Designing a minibinder against a GAF domain-containing protein

A lysine on one of the target's helices is the most distinctive residue of this site, surrounded by tyrosine, serine and aspartate side chains from the starting binder. The target is a GAF domain-containing protein from Alphaproteobacteria, possibly one domain of it, and the binder is a two-helix protein of 68 residues. All structures and outcomes here are computed predictions, with no affinity measurements behind them.

Target sequence: MSVGLAPRPANEEQRVKAVVKTGLIDAPNPELFQVYCDLAKDITGYGNATFSLYDGEMKCEMALTDGGHPDPNRKVGDKVPRTEHNICAYVLLDPEPLIMADVTKHPIWKNHPNASPSGYAGFPVINKDNFALGTLCMFNLEEPKELSEHQIELVKKIASNIAHLLDIQIQQKEMTSQKILEALIQFRRVNENLLIEDFQSFVSLSADLKIDLDNAKRLIDARLCDFDDKGAVIVSSKGVELQRSMKIETKPMRKIKMSGDDASALIDQMFNELE

Starting binder: MTKEEELKEAFYNIISKLYDYGQAFFNENGIEYNDDELERIVLQLFISSLDKFAKYFDEKIEEIKEEE

Computed backbone of the complex, before any changes:
Amino acid sequence: MSVGLAPRPANEEQRVKAVVKTGLIDAPNPELFQVYCDLAKDITGYGNATFSLYDGEMKCEMALTDGGHPDPNRKVGDKVPRTEHNICAYVLLDPEPLIMADVTKHPIWKNHPNASPSGYAGFPVINKDNFALGTLCMFNLEEPKELSEHQIELVKKIASNIAHLLDIQIQQKEMTSQKILEALIQFRRVNENLLIEDFQSFVSLSADLKIDLDNAKRLIDARLCDFDDKGAVIVSSKGVELQRSMKIETKPMRKIKMSGDDASALIDQMFNELE
Amino acid sequence: MTKEEELKEAFYNIISKLYDYGQAFFNENGIEYNDDELERIVLQLFISSLDKFAKYFDEKIEEIKEEE
């Protein structure tokens, strides 16, 4: 049966950009969110709690509790269209939750083709910029169930905590990205002939990585590197000043040893996705 | 959108993917980590891969310099 699309929020274009920034749509991390789903289920007594993010086309499942979902095969990573029959998609339209002790008693949703005497509660997950990134939705199949004002307030706080966690993760990614980009810009401003591979060599000197003399020529010409008494390439005093202003730490961590093959495979996959 | 904004967005997307890979690496190996440790693995992955992205970054930077 052909169904229409759910309406979109007025800020949909910017909202979708914020969702994409989470990086979670194609790489869910259910370990981060499972506790919130578990708490929402326990607080309400509902049969299921599900946290989902919504890109422009799809509702994307991030975490959910076992059992009690209308779709018994629903799992993390599943994506479903944002159709007019997707009740959760409508939760994005209003900062207030959609609470139905009994779906068959709701003036609109009683007409849903799969309406049943079930409890439903959907809570928008709204970030610091007022974009509804997703929903924390709960289902109580074939058992109508009221929620108290206290239960609703607690689940609103859970949804707010999910939003805060997403904001922190995006902020961390933004700060790292900005730090590296500013370092590259600072580096290139020292001398217009410097290339990105010179930046790689320059940061490698501070990270105990070996550098060929052939690869150091532009760094020496820019006075960022020099030779010691033994003819080895070292960072100059000007280079040390630049490294300190760049604020990039690249020392290997003792507790983590990623093999060269593992790192190369990850990077090759990423490179192919960019192309 | 300006060329500078395009570079920032492209760079964020690369860094965000490296965060995803770094987190997956830690999780698959059962390694607990903090924010600084995650940033350090992201930087290590970025630096080790820079020769593979050199053309991409050089083109984006030249697009910014041509913007006047």
């Amino acid at each position: 049966m052909s169904v229409g699309l759910a309406p979109r929020p007025a800020n949909e274009e910017q909202r979708v950009k914020a969702v994409v920034k989470t990086g979670l749509i194609d790489a869910p991390n259910p370990e981060l969110f499972q506790v919130y789903c578990d708490l929402a289920k326990d607080i309400t007594g509902y049969g299921n709690a599900t946290f989902s993010l919504y890109d422009g086309e799809m509702k994307c499942e991030m975490a959910l509790t076992d059992g009690g979902h209308p779709d018994p095969n629903r799992k993390v990573g599943d994506k479903v269209p944002r159709t007019e029959h997707n009740i959760c998609a409508y939760v994005l339209l209003d900062p207030e939750p959609l609470i139905m002790a009994d779906v068959t008693k709701h003036p609109i949703w009683k007409n849903h083709p799969n309406a049943s005497p079930s409890g439903y509660a959907g809570f928008p997950v709204i970030n610091k910029d007022n974009f509804a990134l997703g929903t924390l939705c709960m289902f109580n199949l074939e058992e109508p169930k009221e929620l108290s004002e206290h239960q609703i307030e607690l689940v609103k706080k859970i949804a707010s905590n999910i939003a805060h966690l997403l904001d922190i993760q995006i902020q961390q990614k933004e700060m790292t990205s900005q730090k590296i980009l500013e370092a590259l810009i600072q580096f290139r401003r020292v001398n217009e002939n410097l290339l990105i591979e010179d930046f790689q060599s320059f940061v490698s000197l501070s990270a105990d990585l070996k550098i060929d003399l052939d690869n150091a020529k532009r760094l020496i010409d820019a006075r960022l590197c020099d030779f010691d008494d033994k003819g080895a390439v070292i960072v100059s005093s000007k280079g040390v000043e630049l490294q300190r202003s760049m604020k990039i730490e690249t020392k290997p961590m003792r507790k983590i040893k990623m093999s060269g093959d593992d790192a190369s495979a990850l990077i090759d996959q990423m490179f192919n996705e960019l192309e | 959108m300006t060329k500078e904004e395009e570079l920032k967005e492209a760079f964020y997307n690369i860094i965000s993917k490296l965060y995803d890979y770094g987190q997956a690496f830690f999780n698959e190996n059962g390694i607990e980590y903090n924010d600084d440790e995650l940033e350090r693995i992201v930087l290590q992955l970025f630096i080790s891969s820079l020769d593979k992205f050199a053309k991409y970054f050089d083109e984006k930077i030249e697009e910014i310099k041509e913007e006047e």

Each design makes substitutions in the reference, the best binder so far, and is compared with it. Residues numbered above 68 belong to the target, and lower numbers belong to the binder unless marked otherwise.

The first design, Ile47Leu, is expected to leave affinity about the same. Both isomers rest against Phe199 and Val203 and keep a backbone hydrogen bond to Gln200, so this hydrophobic patch seems to accept either shape. The starting binder remains the reference.

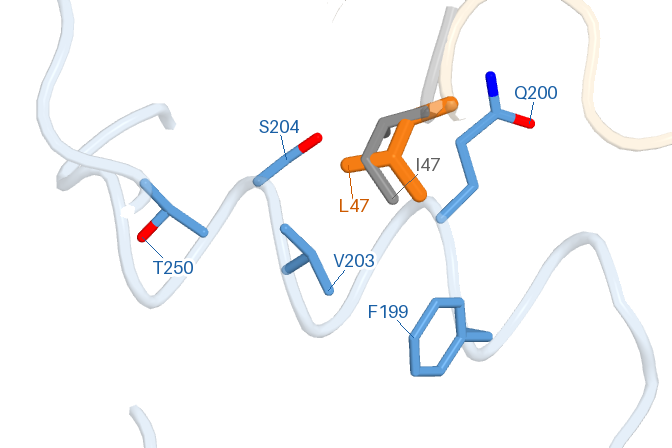
Ile47Leu near target Phe199, Gln200 and Val203, with the old side chain gray, the new one orange and target residues blue. Each close-up shows one of several predicted models, with close polar atoms joined by dashes; the discussion ignores those that don't recur across predictions.

Glu37Ile with Phe46Gln is predicted to weaken binding greatly, and no reliable bound arrangement emerges. In the reference, Glu37 forms a salt bridge with Lys255 and Phe46 lies against Ile180. Losing the charge pair or placing an amide against a hydrophobic surface could be responsible. Neither substitution is kept.

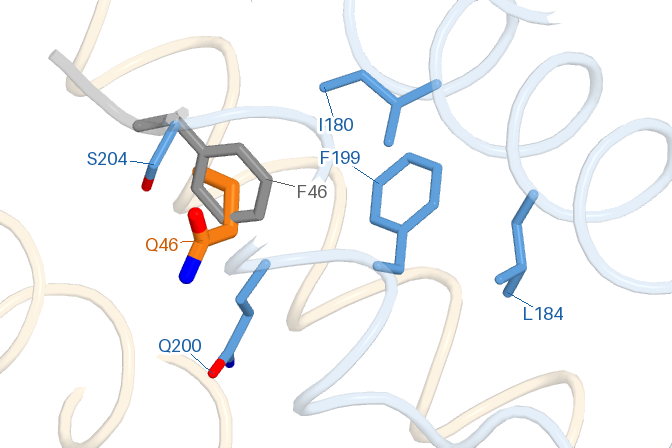
Phe46Gln near target Ile180, Leu184 and Phe199.

Arg40Tyr makes little difference to predicted binding and is set aside. Arginine touches Glu249 and Met253 and hydrogen bonds to the Lys251 backbone, whereas tyrosine leans on Ala207 and Pro252, apparently an even trade.

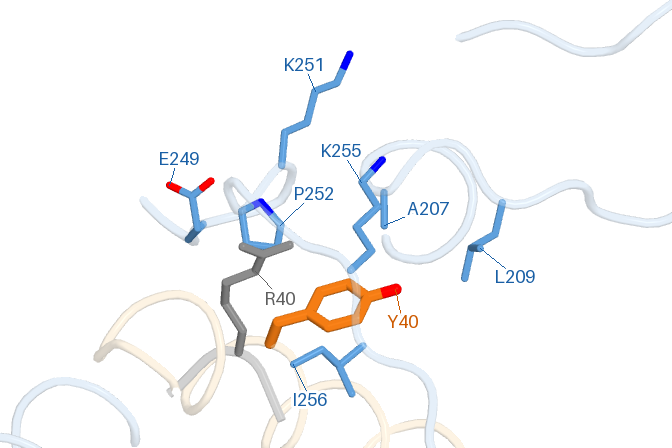
Arg40Tyr near target Ala207, Glu249, Lys251 and Pro252.

The Asp51Met design is expected to be a much stronger binder. Aspartate only grazes Gln200, while methionine lies across Ile196, Glu197 and Gln200. The gain may come from removing a negative charge near Glu197, where a carboxylate would be repelled, and need not depend on the added packing. This design becomes the reference.

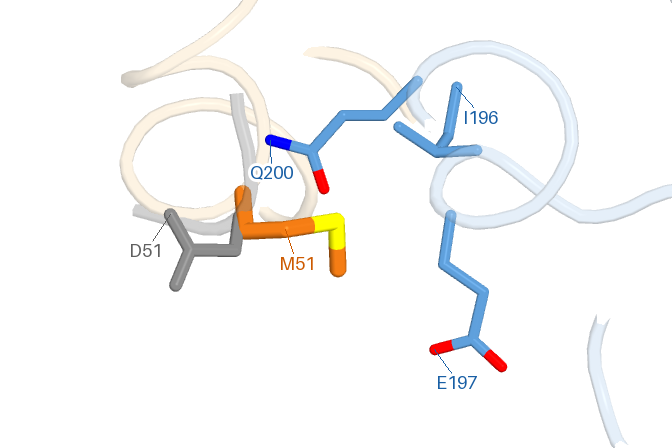
Asp51Met beside target Ile196, Glu197 and Gln200.

Together, Phe11Ile and Phe25Tyr are expected to enhance affinity. Ile11 keeps the ring's contacts with Ile180 and Leu181 and also meets Ser177, while Tyr25 covers Ile256 and Met258 as phenylalanine does. Such similar contacts do not reveal which substitution helps. Both are carried forward.

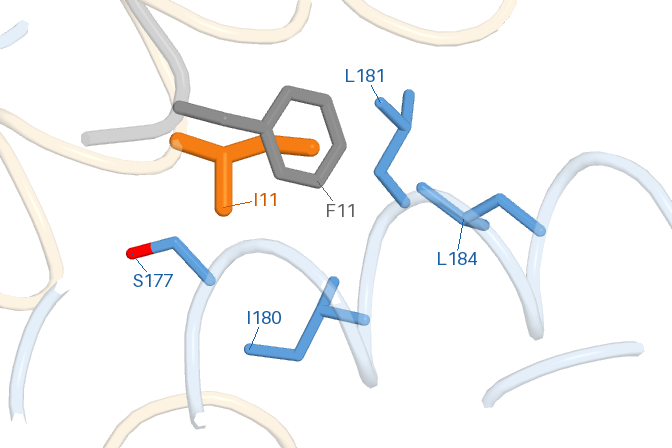
Phe11Ile among target Ser177, Ile180, Leu181 and Leu184.

With Ile61Leu and Glu62Asp, predicted affinity holds roughly steady. Leu61 reaches beyond Arg188 to Leu184, Ile185 and Ile196, and Asp62 pairs with Arg188 where glutamate has no stable contact in this comparison. The added contacts bring no evident benefit, and the reference stands.

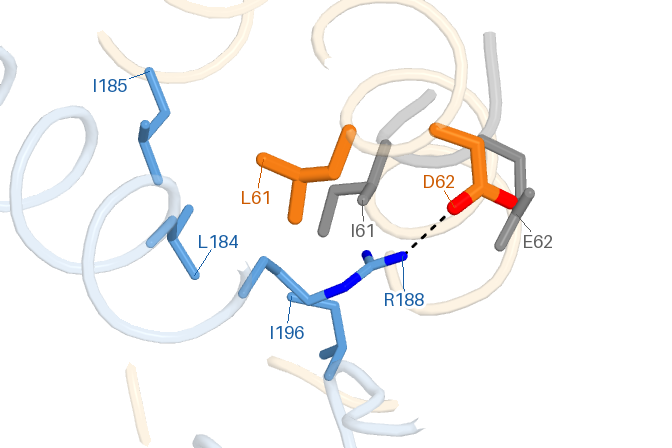
Ile61Leu and Glu62Asp near target Leu184, Ile185, Arg188 and Ile196.

Combining Tyr19His, Asp20Asn and Ser49Glu is predicted to strengthen binding. His19 stays against Gln172 and Lys173 but gives up Thr176. Asn20 exchanges a salt bridge to Lys173 for hydrogen bonds to that lysine and to the backbone of target Thr22 and Gly23, which suits an amide that can both donate and accept. On the second helix, Glu49 retains contact with Ile267 and hydrogen bonds to Ser264. The credit cannot be divided, and all three enter the reference.

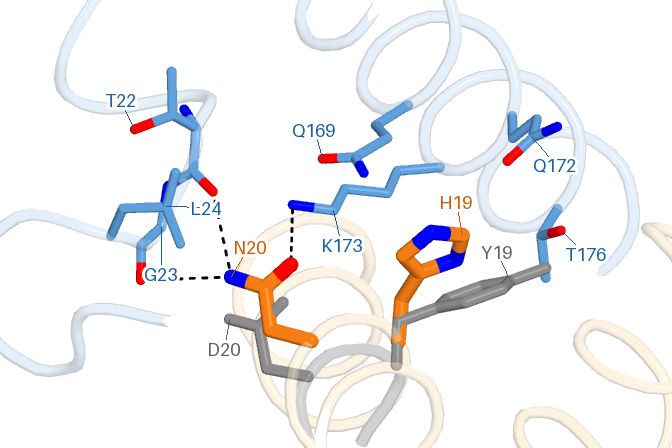
Tyr19His and Asp20Asn near target Thr22, Gly23, Gln172, Lys173 and Thr176.

A design carrying Tyr25Lys, Arg40Lys and Phe46Leu is expected to be a far weaker binder. The binding pose shifts, and position 25 leaves Ile256, Met258 and the Lys257 backbone for Met270 and a salt bridge with Glu273. Lys40 loses arginine's links to Glu249 and Lys251, while Leu46 still touches Ile180. A looser hold on this target loop may explain the result, though the smaller side chain at 46 could contribute. None is retained.

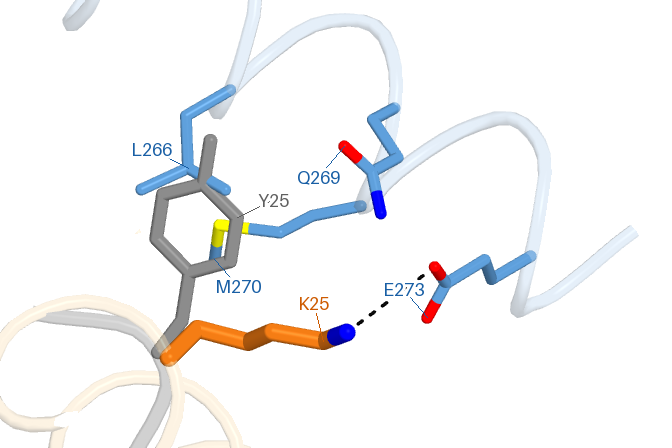
Tyr25Lys near target Met270 and Glu273, with the old binder laid onto the new pose.

Ser16Thr leaves predicted binding essentially unchanged and is not adopted. Threonine touches Lys173 without serine's hydrogen bond, suggesting that this bond is dispensable.

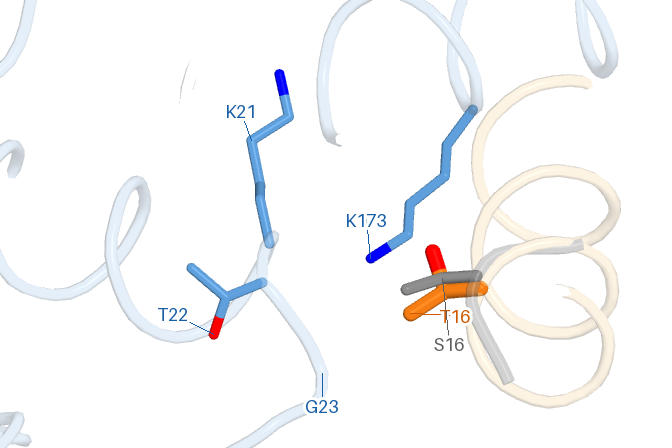
Ser16Thr near target Lys21, Thr22, Gly23 and Lys173.

Pairing Leu7Tyr with Met51Gln is expected to reduce affinity sharply. Tyr7 still meets Leu181, but binder Glu4 loses touch with Ile185. Gln51 hydrogen bonds to Gln200 and gives up Ile196. Either the bulkier ring or the amide could be the cause, and both are dropped.

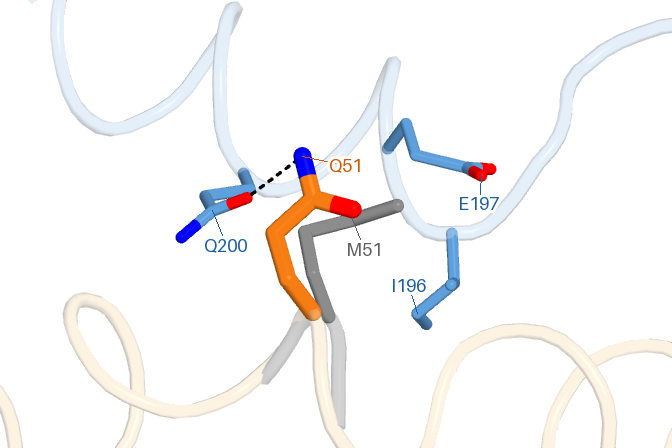
Met51Gln beside target Ile196, Glu197 and Gln200.

Ile15Glu, Lys17Trp and Gly22Tyr are jointly predicted to weaken binding. Glu15 loses isoleucine's contact with Ile180, Trp17 keeps Met270 but loses Leu266, and Tyr22 settles against Met258 as binder Tyr21 leaves it. A charge in the hydrophobic seat at 15 is one plausible cost, crowding at 22 another. The reference stays.

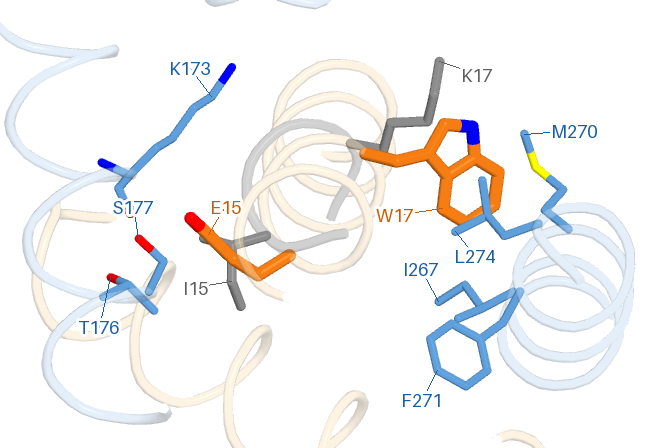
Ile15Glu and Lys17Trp near target Lys173, Thr176, Ser177 and Met270.

The design with Ala24Leu, Phe46Trp and Ile61Val is expected to be a much weaker binder and is discarded. Position 24 still only brushes target Asn29, and Val61 keeps Arg188. Trp46 adds Phe199 to its contact with Ile180, while binder Ile15 loses Lys173 and His19 loses Gln172. The larger ring may disturb the fit, although its effect is not isolated.

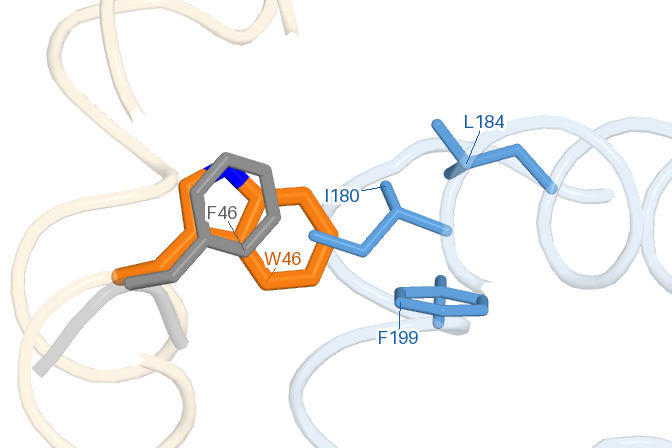
Phe46Trp among target Ile180, Leu184 and Phe199.

For Met51Ser, predicted affinity is about level with the reference, which keeps methionine. Serine hardly reaches Glu197 and Gln200 and leaves Ile196 uncovered. Methionine's packing therefore seems unnecessary, supporting the inference that the earlier gain comes mainly from removing aspartate.

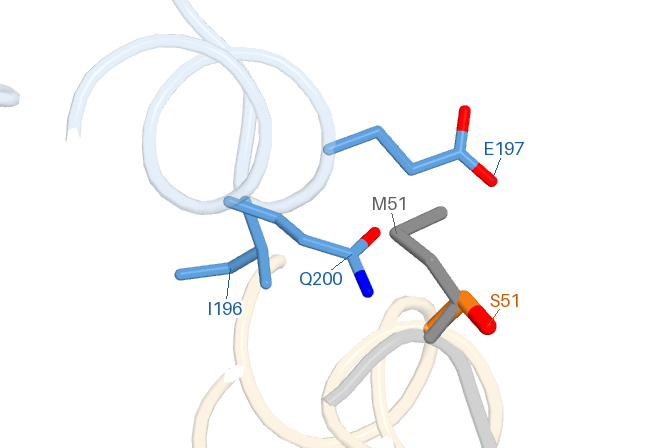
Met51Ser beside target Ile196, Glu197 and Gln200.

Asn13Trp is expected neither to enhance nor to reduce affinity appreciably, and is not kept. Asparagine scarcely reaches Met270, whereas tryptophan spreads over Met270, Glu273 and Leu274. Lost contacts between Lys17 and Leu266 and between Leu45 and Ala263 may offset the extra coverage.

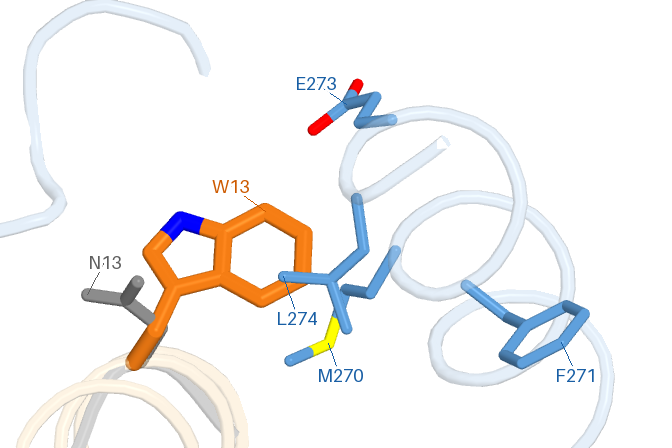
Asn13Trp near target Met270, Glu273 and Leu274.

Tyr12Asn plus Asp58Gln is expected to reduce affinity. Tyr12 spans Lys173, Glu174, Ser177 and target Lys21, hydrogen bonding to the Lys21 backbone, while the shorter asparagine reaches only Ser177. Gln58 keeps Leu195 and Ile196 but, being neutral, forfeits the salt bridge to Arg188. Either loss could matter, and neither substitution is adopted.

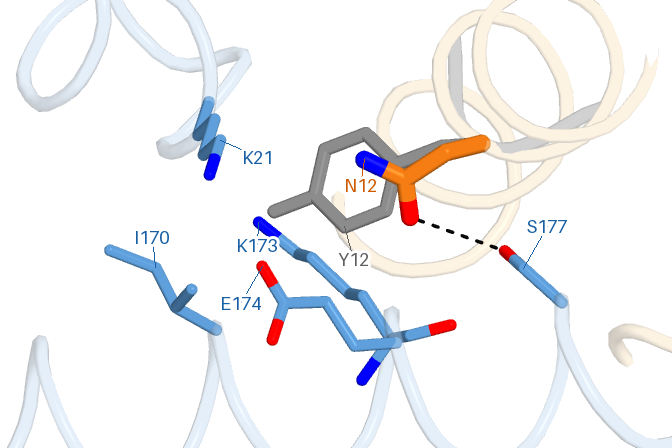
Tyr12Asn near target Lys21, Lys173, Glu174 and Ser177.

Asn13Ile with Asp35Ile has no clear effect on predicted binding. Ile13 rests on Met270, and Ile35 replaces a hydrogen bond to Gln172 with nonpolar contact. Both positions appear tolerant, and the reference is unchanged.

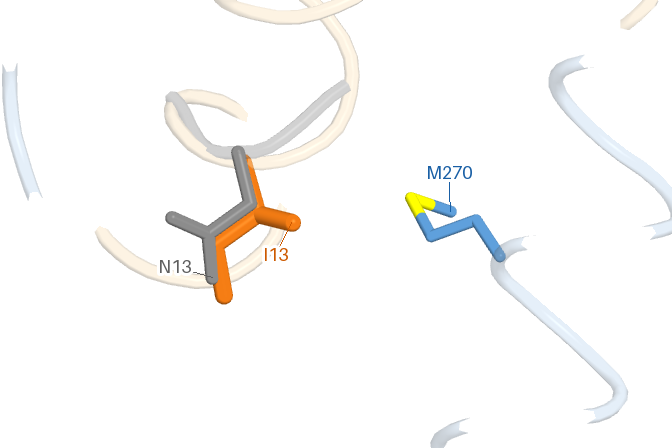
Asn13Ile beside target Met270.

The best design overall carries Phe11Ile, Tyr19His, Asp20Asn, Phe25Tyr, Ser49Glu and Asp51Met. It has a confidently modelled interface and is expected to be a much stronger binder than the starting design.

Final binder: MTKEEELKEAIYNIISKLHNYGQAYFNENGIEYNDDELERIVLQLFISELMKFAKYFDEKIEEIKEEE

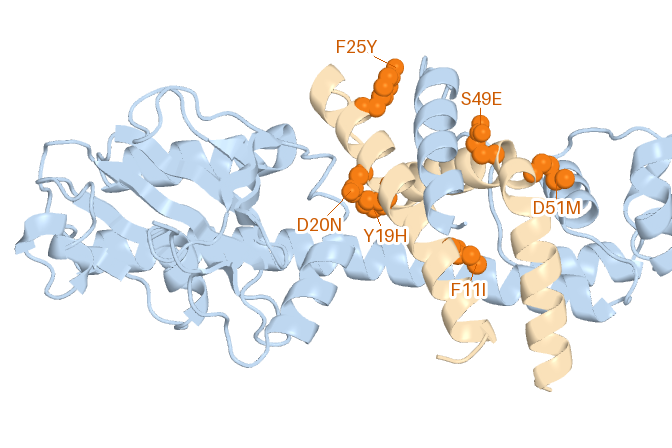
The final complex, with the target pale blue, the binder pale orange and side chains that differ from the start as orange spheres.

The predictions favor a hydrophobic center, with binder Ile11, Ile15 and Phe46 against Ile180, and isoleucine or leucine at 47 against Phe199 and Val203. The clearest single lesson is to avoid aspartate at 51 beside Glu197, where methionine and serine both serve. Around this center, the favored design places Tyr12, His19 and Asn20 at Lys173, Tyr25 on Ile256 and Met258, Glu49 at Ser264, and Asp58 opposite Arg188, although these preferences come from grouped substitutions.

With the same caveat, the predictions argue against replacing Phe46, since glutamine, leucine and tryptophan each appear in a much poorer design. They also discourage a charge at 15 or 25 and a short side chain at 12. Positions 13, 16 and 35 tolerate the substitutions tried, and extra contacts at 13 or 61 bring no predicted gain.